# Reading a nanobody interface with RraB

The starting design is a 126-residue nanobody aimed at the ribonuclease E inhibitor RraB from Chitinophaga.

Target: MTEKEVLIKKVVNEQLENIDGIISILGKKGKTEGSELLLLFYFFSSEENKLKVLENRLLNLGFTEEDLYEDEGDFSLDIEYETRFSKKSIVDIITTVSTLCVELDVEFDGWEAEV

Starting nanobody: QVQLVESGGGLVQAGGSLRLSCAASGRDFSRSPMGWFRQAQGKEREFVATIRGRGSRTYYTNSVKGRFTISRDDATNTVYLQMNSLKPEDTAIYYCAANDNPNSFLPGEEEIYDYWGQGTQVTVSS

Structure prediction before any mutation:
């Protein structure tokens, strides 16, 4: 297992640590398998160009509503992804995003689901 | 040994203002969401506002939008709630809350917050 593969798994595990809790709460709020789900993703870097590369990659994957801005000496990227509610869909997109962040040396600051 | 300590509550006339503070200790919450919930006597606790750790994204329940402002000071590990144009309906115990898992988030959902303060009373007289 390469150094990058180890780091990708670490990031994925951190980002999915509470996934079963999130799924349970969404279910209690009326989400069922196949319901529309909006995910919001947050990234930062000290290097704006790294975020611009990430932004372009994410837009090509169907992400939308990007907002790249400067915040207290760093740069931040906020972006959205529409999907269907399922654990598999969430895990797959989190894995894709985590892989890109490791490849591009961008910090994955977290994600949220809109209820 | 995480502690969240609210302050700034009290009695105020309708139309007045109060600023609540929540000082967090025992952990750095600069990357974690922090927020405010409130519970009026005889009612379930309800979401008021939350703010993300990085950036300035904020979330508010509809009844407080335009009147309340949440903010944070990461240097002091503190979150604030500026409450303007207060109404008697805002009377409640206000609780500070913080999320232990900053990587995934449902901002208005009480169940995702791991740490809670003891609360501070806000009473708005007519």
């Amino acid at each position: 297992m390469t150094e990058k593969e180890v780091l990708i798994k670490k990031v994925v595990n951190e980002q999915l640590e509470n996934i079963d809790g999130i799924i349970s709460i969404l279910g209690k709020k009326g989400k069922t398998e196949g319901s529309e789900l909006l995910l919001l993703f947050y990234f930062f870097s000290s290097e704006e160009n790294k975020l611009k590369v990430l932004e372009n990659r994410l837009l090509n994957l169907g992400f939308t509503e990007e907002d790249l801005y400067e915040d207290e000496g760093d740069f931040s990227l906020d972006i959205e992804y529409e999907t269907r509610f399922s654990k598999k869909s969430i895990v797959d997109i989190i894995t894709t995003v985590s892989t890109l962040c490791v490849e591009l040396d961008v910090e994955f600051d977290g994600w949220e689901a809109e209820v | 040994q995480v502690q969240l300590v609210e302050s700034g509550g009290g009695l105020v006339q309708a139309g007045g203002s109060l600023r609540l503070s929540c000082a967090a200790s025992g952990r750095d919450f600069s990357r974690s969401p922090m927020g405010w919930f409130r519970q009026a006597q005889g009612k379930e606790r309800e979401f008021v506002a939350t703010i993300r750790g990085r950036g300035s994204r904020t979330y508010y329940t509809n009844s407080v939008k335009g009147r309340f402002t949440i903010s944070r000071d990461d240097a002091t590990n503190t979150v604030y709630l500026q409450m303007n144009s207060l109404k008697p309906e805002d009377t409640a115990i206000y609780y500070c809350a913080a999320n232990d898992n900053p990587n995934s988030f449902l901002p208005g959902e009480e169940e995702i917050y791991d740490y809670w303060g003891q609360g501070t009373q806000v009473t708005v007289s007519s």

The nanobody's arginine-rich CDR2 rests on target strands bearing aromatic and acidic side chains. Its CDR3 hydrogen-bonds to the backbone of target Trp111 and reaches the helical residues Ile22, Ile25, Lys28 and Lys29.

Every structure and outcome here is computed, with no laboratory measurement. Numbering is sequential along each chain, not by an antibody scheme. Each round mutates the parent, the best nanobody so far.

## Round 1

Is Arg54→Ser/Arg57→Ser/Glu111→Pro predicted to improve binding?

No, it is a large regression. In the parent, CDR2's two arginines and CDR3's glutamate form salt bridges with target Asp74, Asp78 and Lys28, respectively. The variant cannot be placed reliably, perhaps because all three charges vanish together.

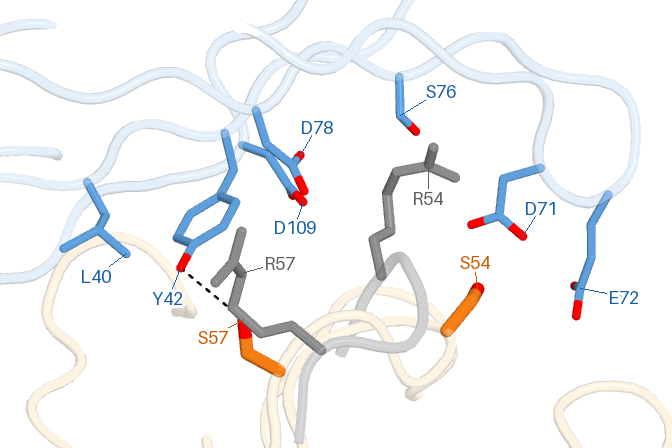
Arg54→Ser/Arg57→Ser near target Tyr42, Asp78 and Asp109, with old side chains gray, new ones orange and target residues blue. These views use one predicted model apiece and draw its polar contacts as dashes; the text goes by what most predictions agree on, which may be fewer bonds.

## Round 2

What is the predicted verdict on Asp28→Thr?

Strongly favourable, and this becomes the parent. Neither side chain at this CDR1 position steadily touches the target. Elsewhere, the salt bridge to target Asp109 passes from binder Arg52 to Arg57, but the contacts do not explain so large a gain.

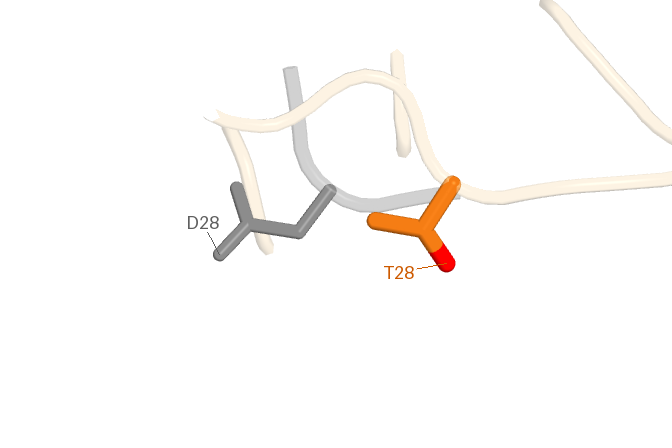
Asp28→Thr, with no target residue close enough to draw.

## Round 3

Should Phe105→Ser/Leu106→Ile/Pro107→Ile bind better or worse than the parent?

Better, by prediction, and all three CDR3 mutations carry forward. Ser105 keeps the backbone bonds to target Trp111 and Ala113, while Ile106 still covers target Ile22, Ile25 and Leu26. Ile107 adds packing against target Leu40 and a backbone bond to Ala113. Unlike proline, isoleucine has a backbone NH to donate, which may help, though no mutation is isolated.

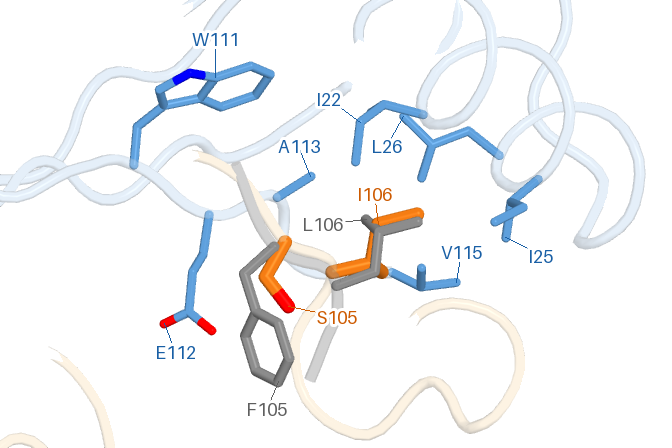
Leu106→Ile/Phe105→Ser beside target Ile22, Ile25, Trp111 and Ala113.

## Round 4

How does Gly55→His/Glu111→Tyr/Ile112→Val change predicted binding?

It erodes it severely. In CDR3, Tyr111 cannot keep the salt bridge to target Lys28, and the shorter Val112 loses target Ile25. CDR2's His55 reaches target Asp67 and Tyr69, but the pose shifts and binder Arg54 leaves target Phe44 and Asp74. Both loops are disturbed, so blame is hard to assign.

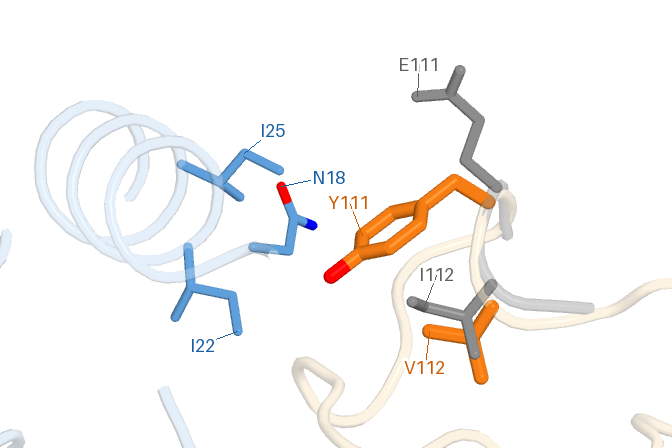
Glu111→Tyr/Ile112→Val near target Ile22 and Ile25, with the old binder laid onto the new pose.

## Round 5

Where does Arg31→Lys/Ser105→Asn/Ile106→Lys land relative to the parent?

Far below it in the prediction, with no dependable pose. CDR1's Arg31 only grazes the target, and CDR3's Ser105 binds largely through its backbone. Lys106 is the likeliest culprit, since it brings a charge to the greasy patch of target Ile22, Ile25 and Leu26.

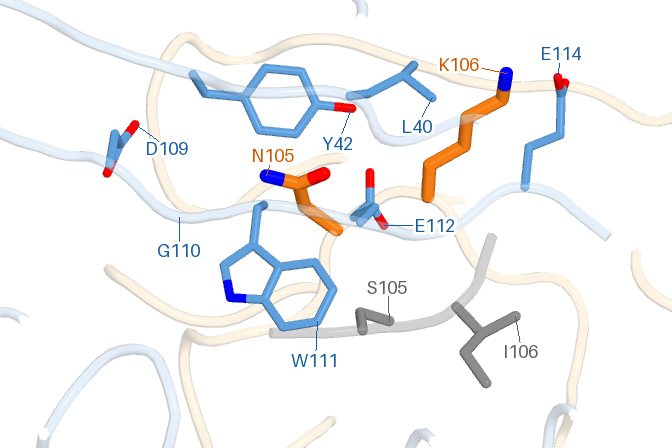
Ser105→Asn/Ile106→Lys near target Trp111 and Glu112, with the variant laid onto the earlier pose.

## Round 6

Does Arg54→Tyr/Ile107→Asp strengthen the modelled hold on the target?

No, it weakens it greatly. Tyr54 trades target Phe44 and Asp74 for Asp71 and Glu72. Asp107 loses the packing on target Leu40 and the backbone bond to Ala113, and sits close to the like-charged Glu112. Repulsion plausibly contributes.

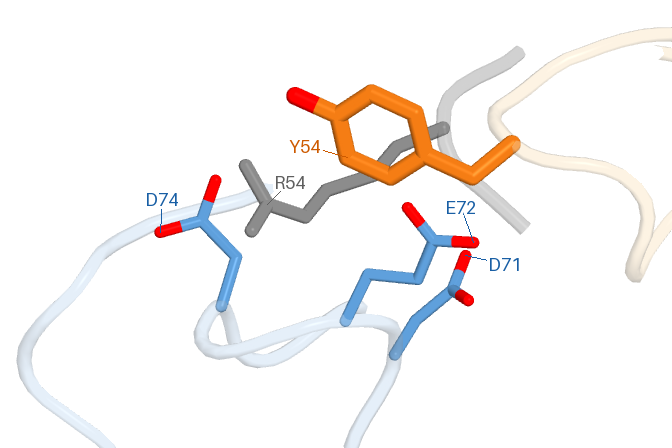
Arg54→Tyr near target Asp71, Glu72 and Asp74, with the old binder laid onto the new pose.

## Round 7

Is Arg57→Leu/Tyr59→Phe/Ile106→Ser a predicted improvement?

No, it is a steep regression, and the pose becomes uncertain. In CDR2, leucine cannot replace Arg57's salt bridges to target Asp78 and Asp109, and Phe59 lacks the hydroxyl that bonds to target Tyr42. Serine offers little to the hydrophobic patch under binder Ile106. Any of these could matter.

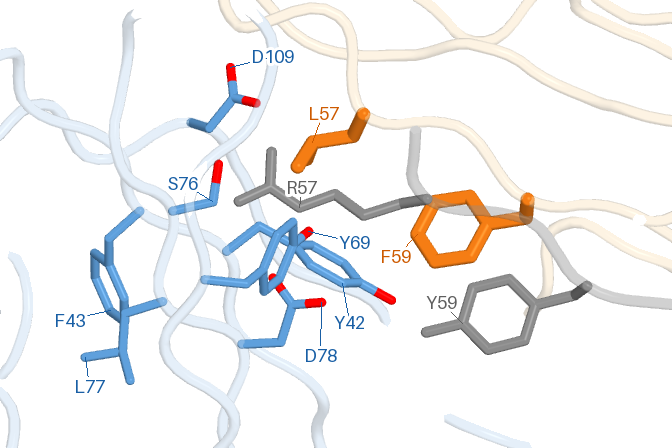
Arg57→Leu/Tyr59→Phe near target Tyr42, Asp78 and Asp109.

## Round 8

What verdict does the prediction give Arg54→Phe?

Neutral, so the parent stays. Phe54 gives up the salt bridge to target Asp74 but keeps the packing on Phe44 and the backbone bond to Asp109. That bridge therefore looks dispensable, at least when a ring preserves the packing.

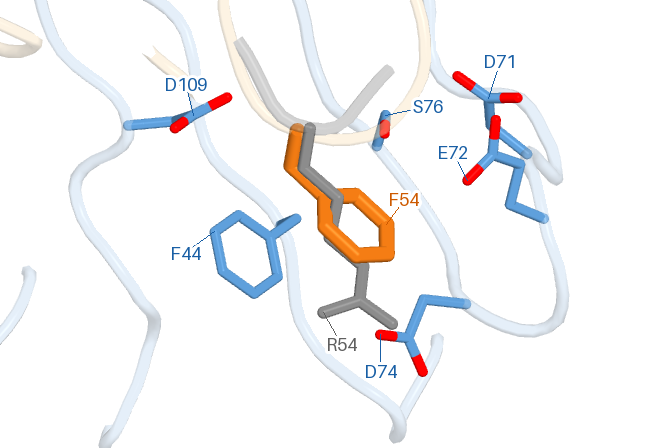
Arg54→Phe beside target Phe44, Asp74 and Asp109.

## Round 9

Is Gly55→Pro/Arg57→Gln/Ile107→Val expected to bind better or worse?

Neither, and the parent stays. Pro55 settles against target Asp71. Gln57 loses arginine's salt bridges but still packs on target Tyr42 and hydrogen-bonds to Asp78. Val107 loses target Leu40 while keeping Glu112 and Ala113. A neutral polar residue apparently can serve at 57, in this combination.

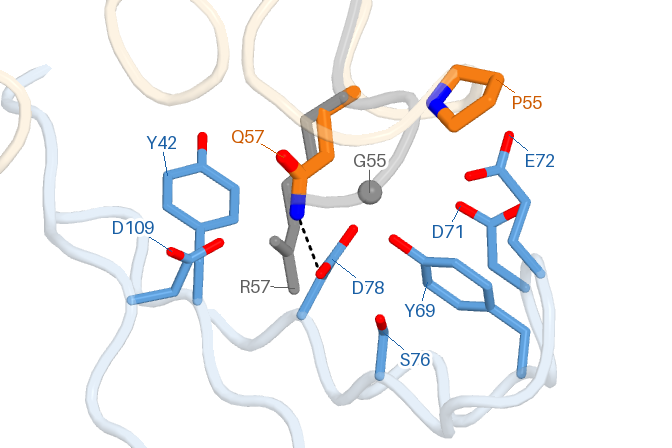
Arg57→Gln/Gly55→Pro near target Tyr42, Asp71 and Asp78.

## Round 10

What does Ser105→Tyr do to predicted binding?

It erodes it sharply. Tyr105 retains serine's contacts with target Trp111, Glu112 and Ala113, though binder Arg54 and Arg57 each lose a hydrogen bond and Ile106 leaves target Ala113. The ring may nudge the loops, but earlier parents carried phenylalanine here, so bulk alone is an incomplete explanation.

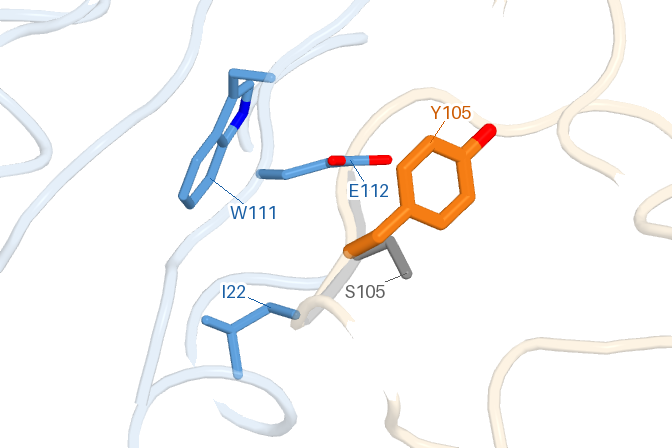
Ser105→Tyr beside target Ile22, Trp111 and Glu112.

## Round 11

Where does Asn101→Arg/Glu109→Asp/Ile112→Leu rank against the parent?

Far below it in predicted binding. Within CDR3, Arg101 only brushes the target, and Leu112 still meets target Ile25. The binder's shorter Asp109 keeps the salt bridge to target Lys29 but loses Ile25, while Arg54 leaves target Phe44. These modest changes do not clearly account for the drop.

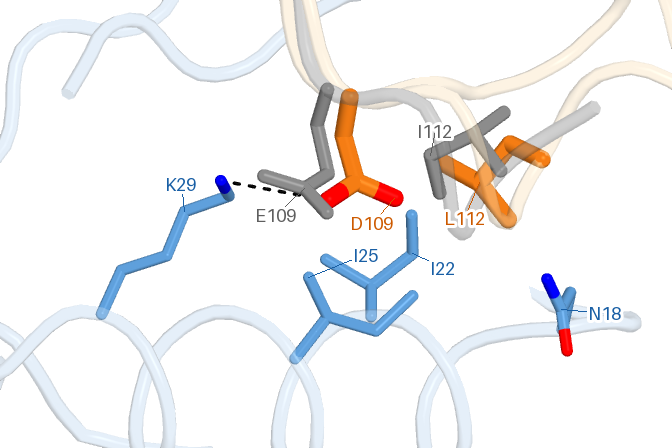
Glu109→Asp/Ile112→Leu near target Ile25 and Lys29.

## Round 12

Does Gly53→Ala/Ser56→Gly strengthen the computed hold?

No, it stays roughly level, and the parent is kept. Neither new CDR2 residue steadily touches the target, and Ser56's backbone bond to target Asp71 disappears. Binder Arg52 gains salt bridges to target Asp109 and Glu112, perhaps compensating.

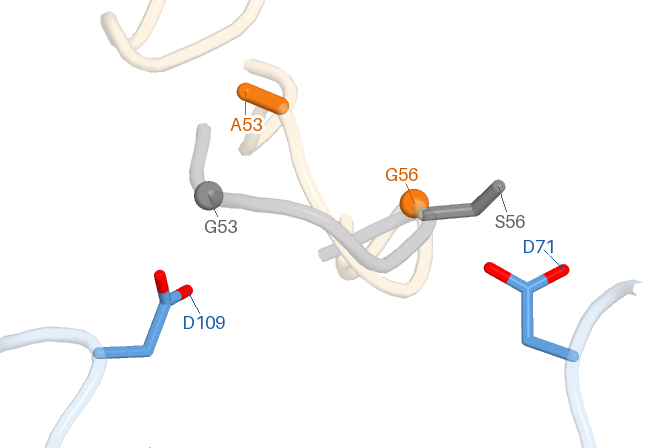
Ser56→Gly/Gly53→Ala near target Asp71 and Asp109.

## Round 13

Does Pro33→Ile/Ser104→Gly improve predicted binding?

Yes, and both mutations carry forward. CDR1's Ile33 makes only glancing contact with target Glu112. CDR3's Gly104 exchanges serine's packing on target Ile22 and Trp111 for a backbone bond to Trp111. Glycine's flexibility may let the loop fit that strand better, though the mutations are not tested separately.

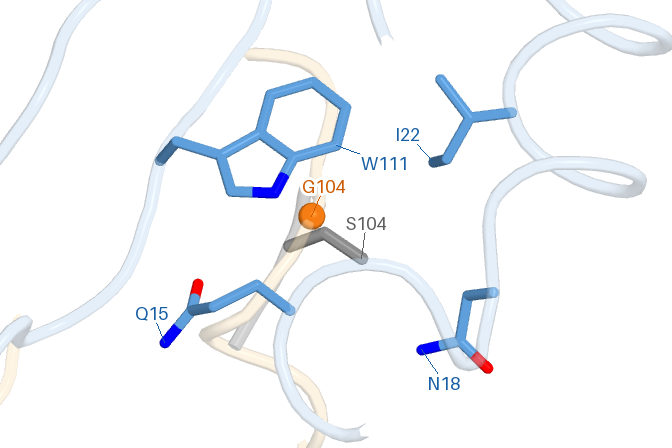
Ser104→Gly beside target Asn18, Ile22 and Trp111.

## Round 14

What is the computed verdict on Arg54→Glu/Tyr59→Phe/Ser105→Glu?

Strongly unfavourable. Glu54 abandons target Phe44 and Asp74 and lies near Glu72. Phe59 loses the hydrogen bond to target Tyr42. Glu105 keeps its backbone bonds but sits beside target Glu112. Two added acids facing an acidic surface suggest repulsion.

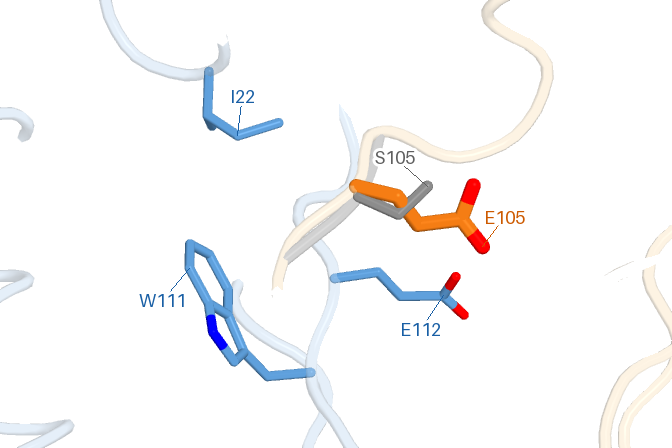
Ser105→Glu beside target Trp111 and Glu112.

## Round 15

Should Ser56→Glu/Asn103→Asp bind better or worse than the parent?

Neither: predicted binding is about the same, so the parent stays. CDR2's Glu56 retains its contacts with target Tyr69 despite the nearby Asp71, and CDR3's Asp103 still hydrogen-bonds to target Gln15. Added acids seem tolerable where existing contacts survive, at least in this pair.

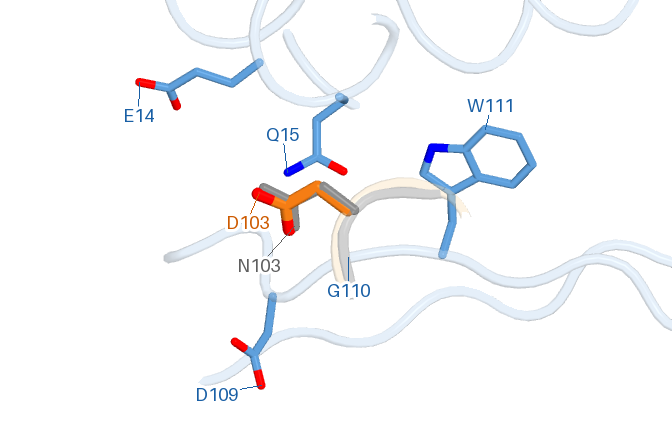
Asn103→Asp near target Glu14, Gln15 and Trp111.

## The best design

The round 13 design ranks highest, far above the start, with a confidently predicted interface. It carries Asp28→Thr/Pro33→Ile/Ser104→Gly/Phe105→Ser/Leu106→Ile/Pro107→Ile.

Final nanobody: QVQLVESGGGLVQAGGSLRLSCAASGRTFSRSIMGWFRQAQGKEREFVATIRGRGSRTYYTNSVKGRFTISRDDATNTVYLQMNSLKPEDTAIYYCAANDNPNGSIIGEEEIYDYWGQGTQVTVSS

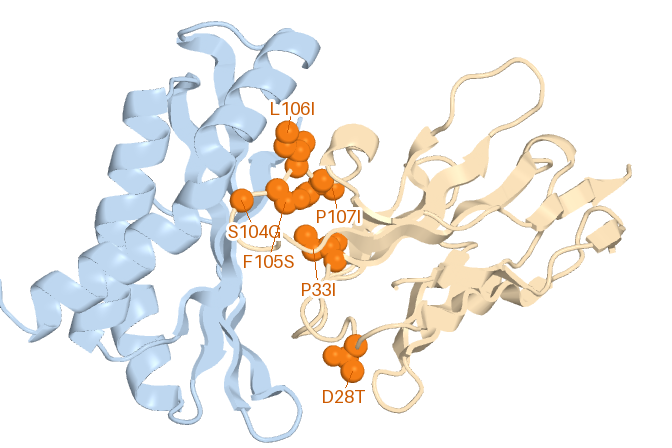
The final complex, target pale blue and binder pale orange, with side chains that differ from the start as orange spheres.

## What this target wants

The predictions favour a CDR3 that pairs its backbone with target Trp111 and Ala113, using glycine at 104, serine at 105 and a branched hydrophobic residue at 107. Binder position 106 suits leucine or isoleucine against target Ile22, Ile25 and Leu26. Binder Glu109 and Glu111 complement target Lys29 and Lys28.

In CDR2, the favoured designs keep Arg52 near target Asp109 and Glu112, and Tyr59 bonded to target Tyr42. Position 54 accepts arginine or phenylalanine against target Phe44, while 57 suits a long hydrogen-bond donor reaching target Asp78. Away from the interface, threonine is favoured over aspartate at binder position 28.

The predictions argue against tyrosine at binder position 105. On the weaker evidence of combined mutations, they also disfavour acids at 54, 105 or 107, polar or charged residues at 106, and removing several salt bridges at once.